A nanobody against mouse heart fatty acid-binding protein

The nanobody covers a patch of mouse heart fatty acid-binding protein formed by a largely nonpolar helix face and neighboring turns, one bearing a phenylalanine and another acidic side chains. All structures and outcomes here are computed rather than measured, and each comparison reflects how a variant's predicted interface is rated.

Target sequence: ADAFVGTWKLVDSKNFDDYMKSLGVGFATRQVASMTKPTTIIEKNGDTITIKTQSTFKNTEINFQLGIEFDEVTADDRKVKSLVTLDGGKLIHVQKWNGQETTLTRELVDGKLILTLTHGSVVSTRTYEKEA

Starting nanobody: EVQLVESGGGLVQPGGSLTLSCAASGSIFEEYIMAWYRQAPGKKRELVAGISRTGNRLYMDSVKGRFTISRDNAKNSVYLQMNSLRAEDTAVYYCAAIRLSPRSPTYWGQGTLVTVSS

Folding the sequences together gives this model.
Amino acid sequence: ADAFVGTWKLVDSKNFDDYMKSLGVGFATRQVASMTKPTTIIEKNGDTITIKTQSTFKNTEINFQLGIEFDEVTADDRKVKSLVTLDGGKLIHVQKWNGQETTLTRELVDGKLILTLTHGSVVSTRTYEKEA
Amino acid sequence: EVQLVESGGGLVQPGGSLTLSCAASGSIFEEYIMAWYRQAPGKKRELVAGISRTGNRLYMDSVKGRFTISRDNAKNSVYLQMNSLRAEDTAVYYCAAIRLSPRSPTYWGQGTLVTVSS
């Protein structure tokens, strides 16, 4: 089922500055990004999943099918190969570029959407609550 | 490339007001997020306020309700209206131009000093 479907608003963020720093994001941009509280909209139409992230300064959208690799340009302007799978109720999004990878894991815990961002030893946890 | 020049700093009493201005020159001003940062002696530079290309505004918590950021794309300028100033607002204030792509370089002005003291 599509328990991830909905509109989700950021309510907590931990260690996001270090995650962005590990990806090479500059100081000024990290401070702006850290002060924003984006909305994530997850939709499903047939086998296609759409994840939109909307914020004060930047909007992104990806469209994919589980298990099918796709090209993605990230919010921080990396050109990556992305693969999203569903494993153990978690939506696992792996991005690969230039011999590197980062993982964006989404899971539902007590009705909240928990986004865990992992790059090497750096882990960030961002918590969203459902709006509609 | 964008060149930024701040003005309007000075000495002001607690409770007073100042308006900071930042004039931009160079290429496409309206494509940048504009922001004010500040740095007090011995402290890290911190974001005070930001404004998107279309006028969406963002403020650090300690300045909400006291500071207002605005931009005038026709004049290639961004402003910071600072009201109800406190001693802890004392810092060098820097204007910054930030592209929507967060990996792009940031352009900085040289700063303008604001001192809040009796």

Numbering runs sequentially along each chain, without an antibody scheme. At the start, binder framework residues Y37, R45, L47, M60 and W108 lie against the target helix at F27, A28, Q31, V32 and M35. Among the binder's loops, CDR1 and CDR2 meet target F57, while CDR3 reaches target D76 and D77.

The first variant combines G50Y, L58Y and L100W. In CDR2, G50 grazes target F57 and L58 rests on target M35 and F57; in CDR3, the L100 backbone hydrogen-bonds to target K58. The variant ranks worse. Both tyrosines bond to target T56, and W100 spreads over a broad patch including target M20, A33 and A75, but binder R45, S52 and R103 lose contacts. The added bulk may displace other parts of the interface.

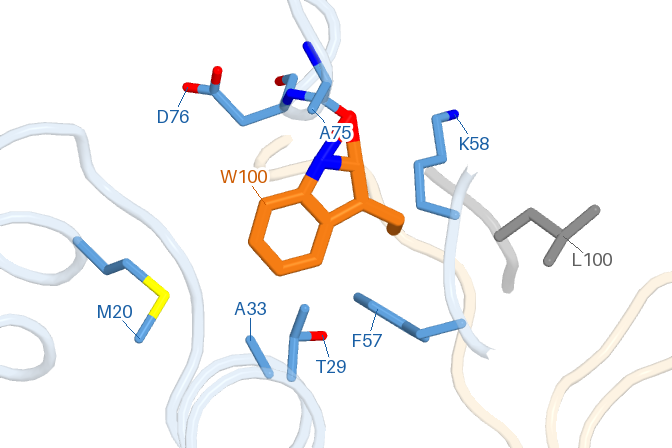
L100W beside target M20, T29, A33, F57, K58, A75 and D76, with the old side chain gray, the new one orange and target residues blue. The close-ups each come from a single predicted structure, whose polar contacts are dashed; some don't hold up in repeat predictions, and the text doesn't count them.

N56Y, L58I and Y59L all fall in CDR2, where N56 brushes target T56 and F57, L58 covers target M35 and F57, and Y59 scarcely reaches M35. This set ranks far worse. Y56 leans on target T56 and I58 keeps the leucine's partners, yet binder R45 loses its hold on target F27 and Q31. The local contacts do not explain so large a drop.

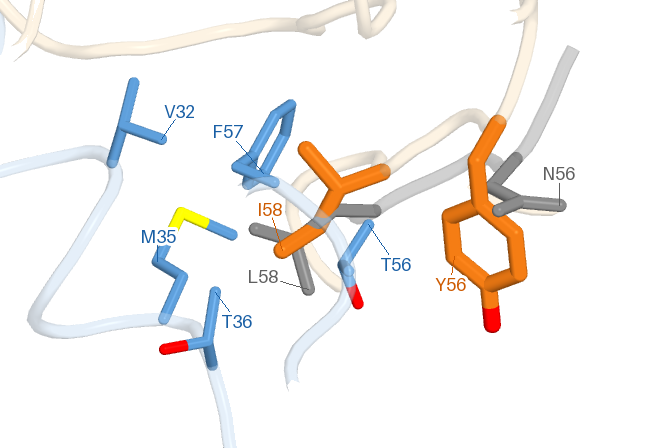
L58I and N56Y near target M35, T56 and F57.

Of the positions changed by E31T, R53S and R103F, only R103 in CDR3 steadily engages the target, forming a salt bridge with D76 and hydrogen bonds to the backbone of L23 and D76. The ranking is essentially unchanged, and the starting design stays. F103 lies against target D77, and binder I98 and R99 gain contact with target T29, which may offset the lost polar bonds.

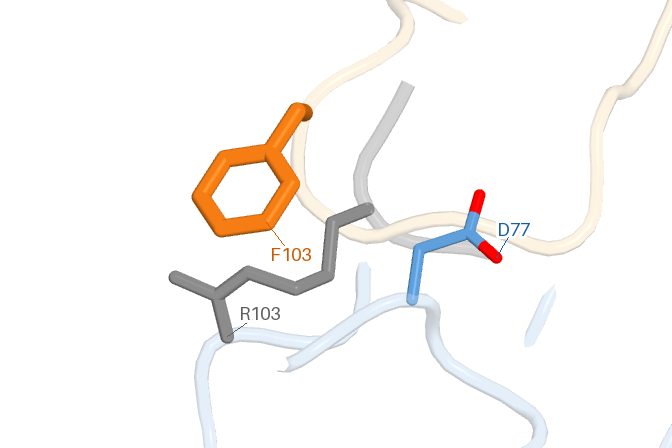
R103F beside target D77, with the old binder laid onto the new pose.

Another variant carries N56Q, L58M and R103W, altering the CDR2 pair beside target M35, T56 and F57 along with the arginine paired with target D76. It is computed to be unfavorable. Q56 and M58 reproduce the old contacts and W103 bonds to the backbone of target D77, while binder R45 loses its bond to target Q31. No single substitution can be blamed.

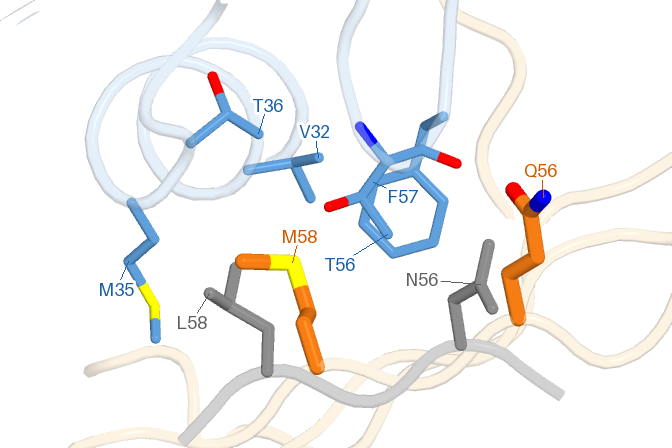
L58M and N56Q alongside target M35, T56 and F57.

L58Q, I98V and R103G replace the leucine on target M35 and F57, a CDR3 isoleucine on target A28, and the arginine on target D76. The result ranks about level with the start and is not kept. Q58 adds a hydrogen bond to target T56, V98 also reaches target V32, and G103 has no lasting contact. The salt bridge again appears dispensable, at least when other contacts form.

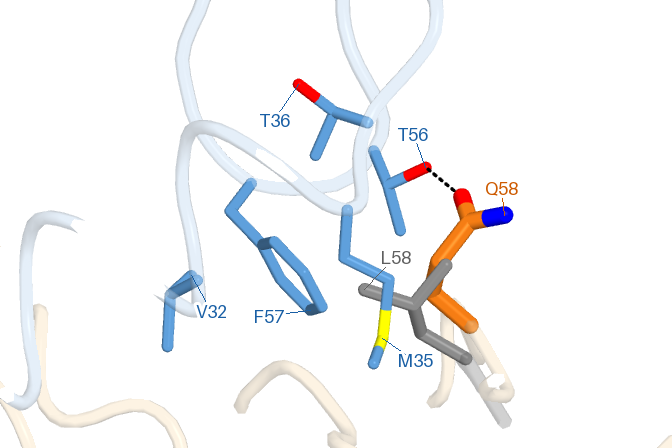
L58Q with target M35, T56 and F57.

N56Y and R103Y put tyrosines in place of the asparagine skimming target T56 and F57 and the arginine bonded to target L23 and D76. The pair ranks worse. The rings settle on target T56 and D77 respectively, and the bond from binder R45 to target Q31 disappears. Because a similar ring at 103 is tolerated earlier, N56Y is the likelier cause, though it is not isolated.

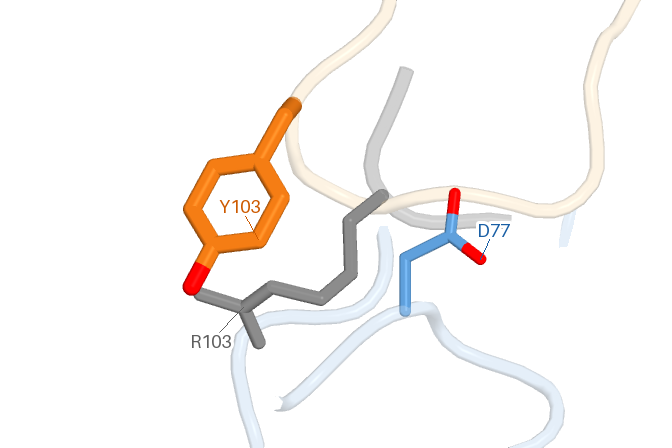
R103Y next to target D77, with the old binder superimposed on the new pose.

L58E, I98V and R103F revisit the side chains that meet target M35 and F57, target A28, and target L23 and D76. Ranking slightly better, this variant becomes the best design so far. E58 keeps the leucine's contacts and hydrogen-bonds to target T56, V98 touches target A28, T29 and V32, and F103 rests on target D77. Glutamate can lay its methylene groups on a nonpolar surface while its tip accepts a hydrogen bond. The earlier I98V variant ranks level, so the small gain plausibly involves E58, F103 or both.

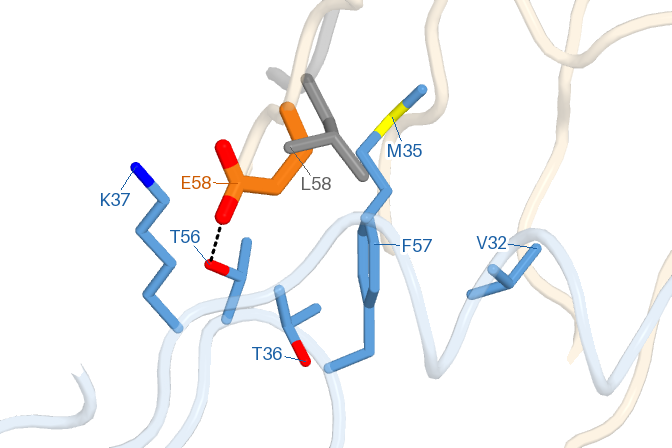
L58E among target V32, M35, T36, K37, T56 and F57.

On this new background come R57A and P102I. Binder R57 only grazes target T56, and P102 in CDR3 sits on target D76. The combination is computed to be favorable, and both substitutions are carried forward. A57 remains marginal, whereas I102 fits against target G24, V25, D76 and R78 and makes a main-chain hydrogen bond with D76. Isoleucine offers a branched nonpolar side chain and the amide hydrogen that proline lacks, making it the probable source of the gain, although R57A may contribute.

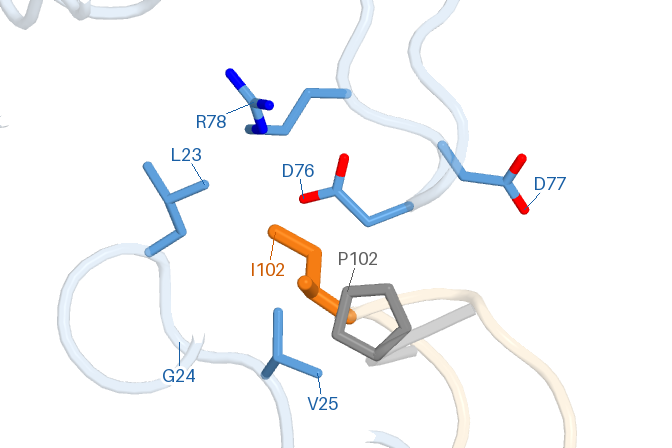
P102I amid target G24, V25, D76 and R78.

V98I, I102P and F103G act on CDR3, where V98 contacts target A28 and T29, I102 spans target G24, V25, D76 and R78, and F103 covers target D77. The variant ranks worse than the best design so far. I98 keeps the valine's partners, but P102 retains only target D76, without the main-chain bond, and G103 hardly meets the target. The loss seems to lie at 102 and 103.

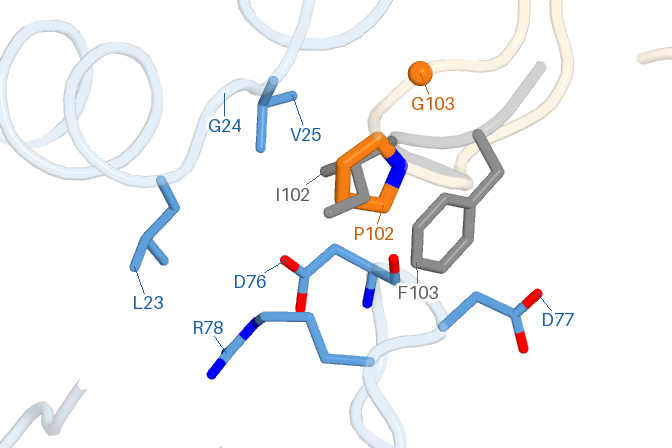
I102P and F103G near target G24, V25, D76, D77 and R78.

R99Q and L100R change a residue whose backbone bonds to target T29 and a leucine lying on target T29, F57 and K58. They are computed to be roughly neutral and are not adopted. Q99 preserves the bond, as expected of a main-chain interaction. R100 loses target F57 but still meets T29 and K58, perhaps through its aliphatic stem.

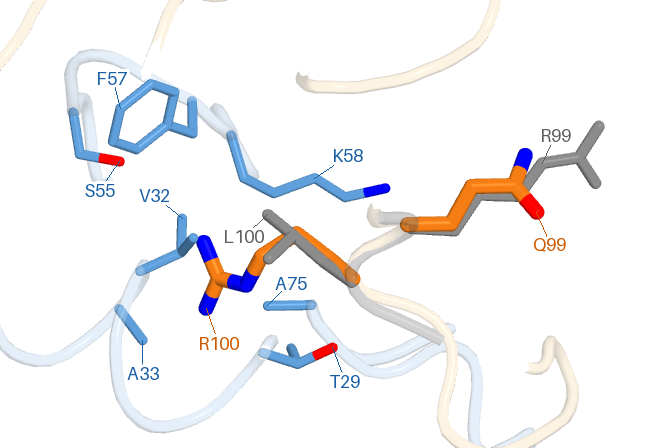
L100R and R99Q with target T29, F57 and K58.

The next variant joins V98P, R99S and F103G, at residues that touch target A28 and T29, bond to T29, and rest on D77, respectively. It ranks slightly worse. P98 contacts target A28 and V32 and S99 keeps the backbone bond, but G103 has no steady partner and binder L100 leaves target T29 and F57. Thinner packing along CDR3 could account for the modest cost.

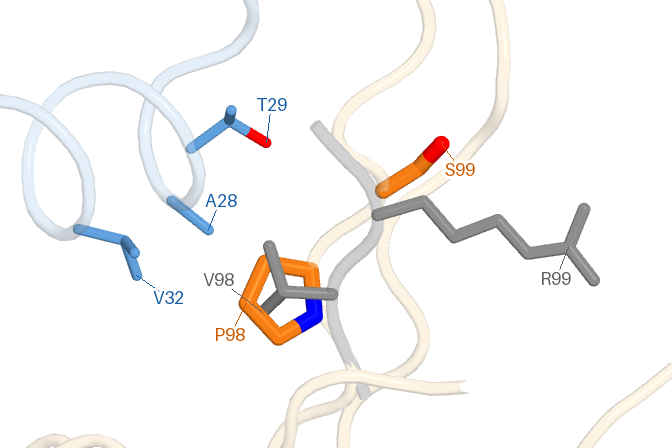
V98P and R99S beside target A28, T29 and V32.

N56H, E58T and I102N affect the asparagine at the edge of target T56 and F57, the glutamate bonded to target T56, and the isoleucine between target V25 and D76. Together they are computed to be unfavorable. H56 stays peripheral and T58 loses target T56. N102 keeps the main-chain bond and adds hydrogen bonds to target L23 and D76, but gives up G24 and R78. Polar bonds may be a poor exchange for packing here, though the CDR2 changes could also be responsible.

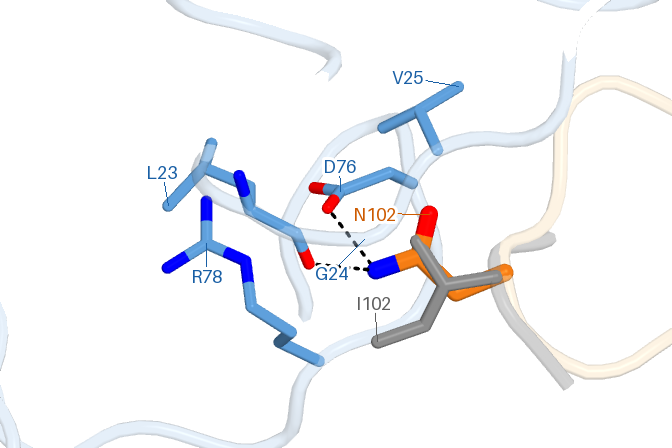
I102N among target L23, G24, V25, D76 and R78.

V98I, I102R and F103G replace the valine on target A28 and T29, the isoleucine against target G24, V25, D76 and R78, and the ring on target D77. This combination ranks worse. R102 forms a salt bridge with target D76 but approaches the like charge of target R78, and the packing on G24 and V25 is gone. G103 makes no steady contact, and binder residues 98 to 100 let go of target T29. Repulsion and lost packing may outweigh the new ion pair.

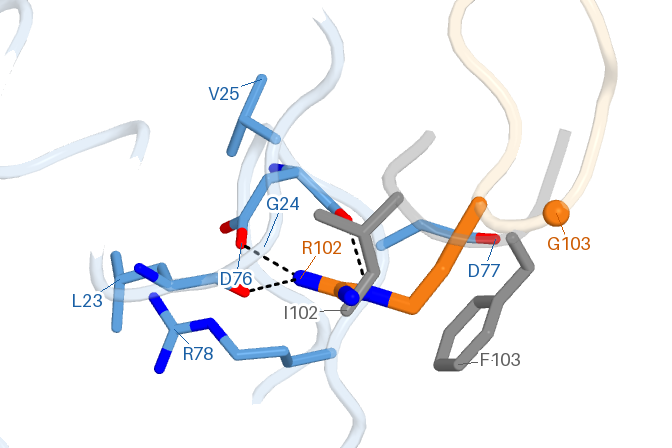
I102R and F103G near target L23, D76, D77 and R78.

R53S, E58L and R99G remove an arginine with no steady target contact, the glutamate on target M35, T56 and F57, and the arginine whose backbone bonds to target T29. The variant ranks about the same and is set aside. L58 touches the same residues without the hydrogen bond, suggesting that this bond matters little, and G99 keeps its backbone bond. Binder I102 loses some packing while the framework gains contacts, possibly in compensation.

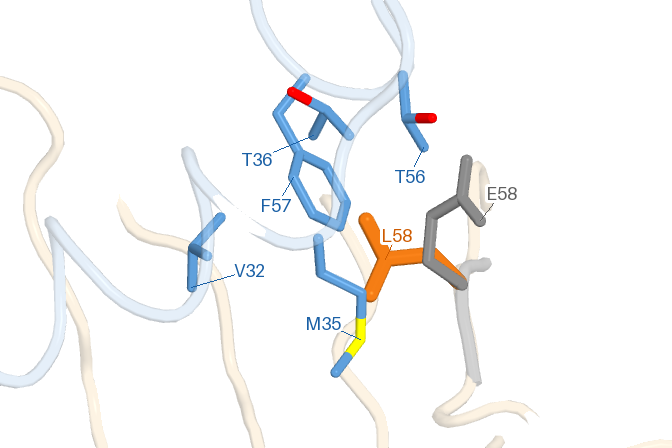
E58L against target M35, T56 and F57.

I28S in CDR1 and R53G in CDR2 alter binder residues with no lasting target contact, and they come with R99T, at the backbone bond to target T29. The set is computed to be slightly favorable and is kept. S28 and G53 stay off the interface, T99 retains the bond, and binder M60 regains contact with target M35. These contacts offer little explanation for the gain.

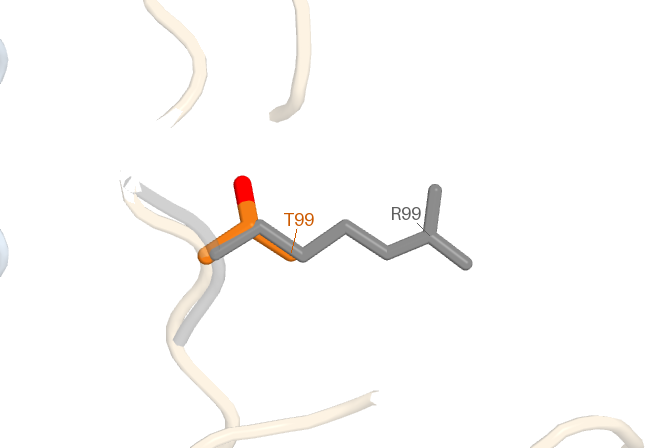
R99T, with no target residue close enough to be drawn.

This last variant is the best design overall, carrying I28S, R53G, R57A, L58E, I98V, R99T, P102I and R103F. It ranks far better than the start, and its interface is predicted with confidence.

Final nanobody: EVQLVESGGGLVQPGGSLTLSCAASGSSFEEYIMAWYRQAPGKKRELVAGISGTGNAEYMDSVKGRFTISRDNAKNSVYLQMNSLRAEDTAVYYCAAVTLSIFSPTYWGQGTLVTVSS

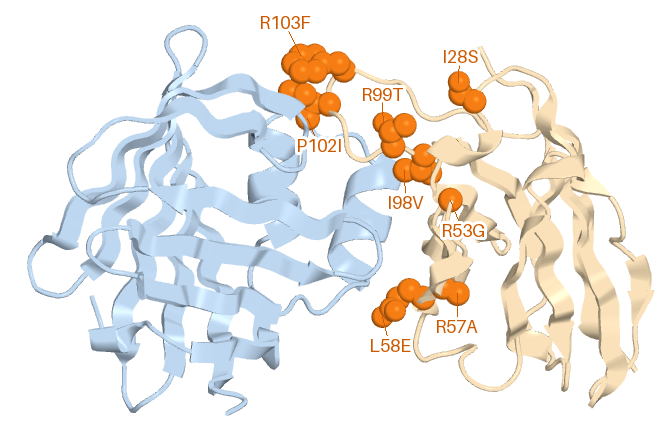
The whole final complex, with the target pale blue, the binder pale orange and side chains that differ from the start as orange spheres.

The predictions favor a binder that covers the target helix with framework Y37, R45, L47, M60 and W108 and meets target F57 with I33 and S52, although none of these is varied. The clearest preference is for isoleucine at binder position 102, packed between target G24, V25, D76 and R78 with its backbone free to bond. The best designs also have valine at 98, leucine at 100, phenylalanine at 103, and a side chain at 58, such as glutamate or leucine, that lies across target M35 and F57. Binder position 99 works through its backbone and accepts varied side chains.

The predictions disfavor variants that replace binder N56, crowd large aromatics into 50, 58 and 100 together, or exchange I102 for proline, asparagine or arginine, though each lesson rests on combined substitutions. Despite the target's acidic turn, a salt bridge to D76 appears unnecessary for predicted binding, which seems better served by close packing and main-chain hydrogen bonds.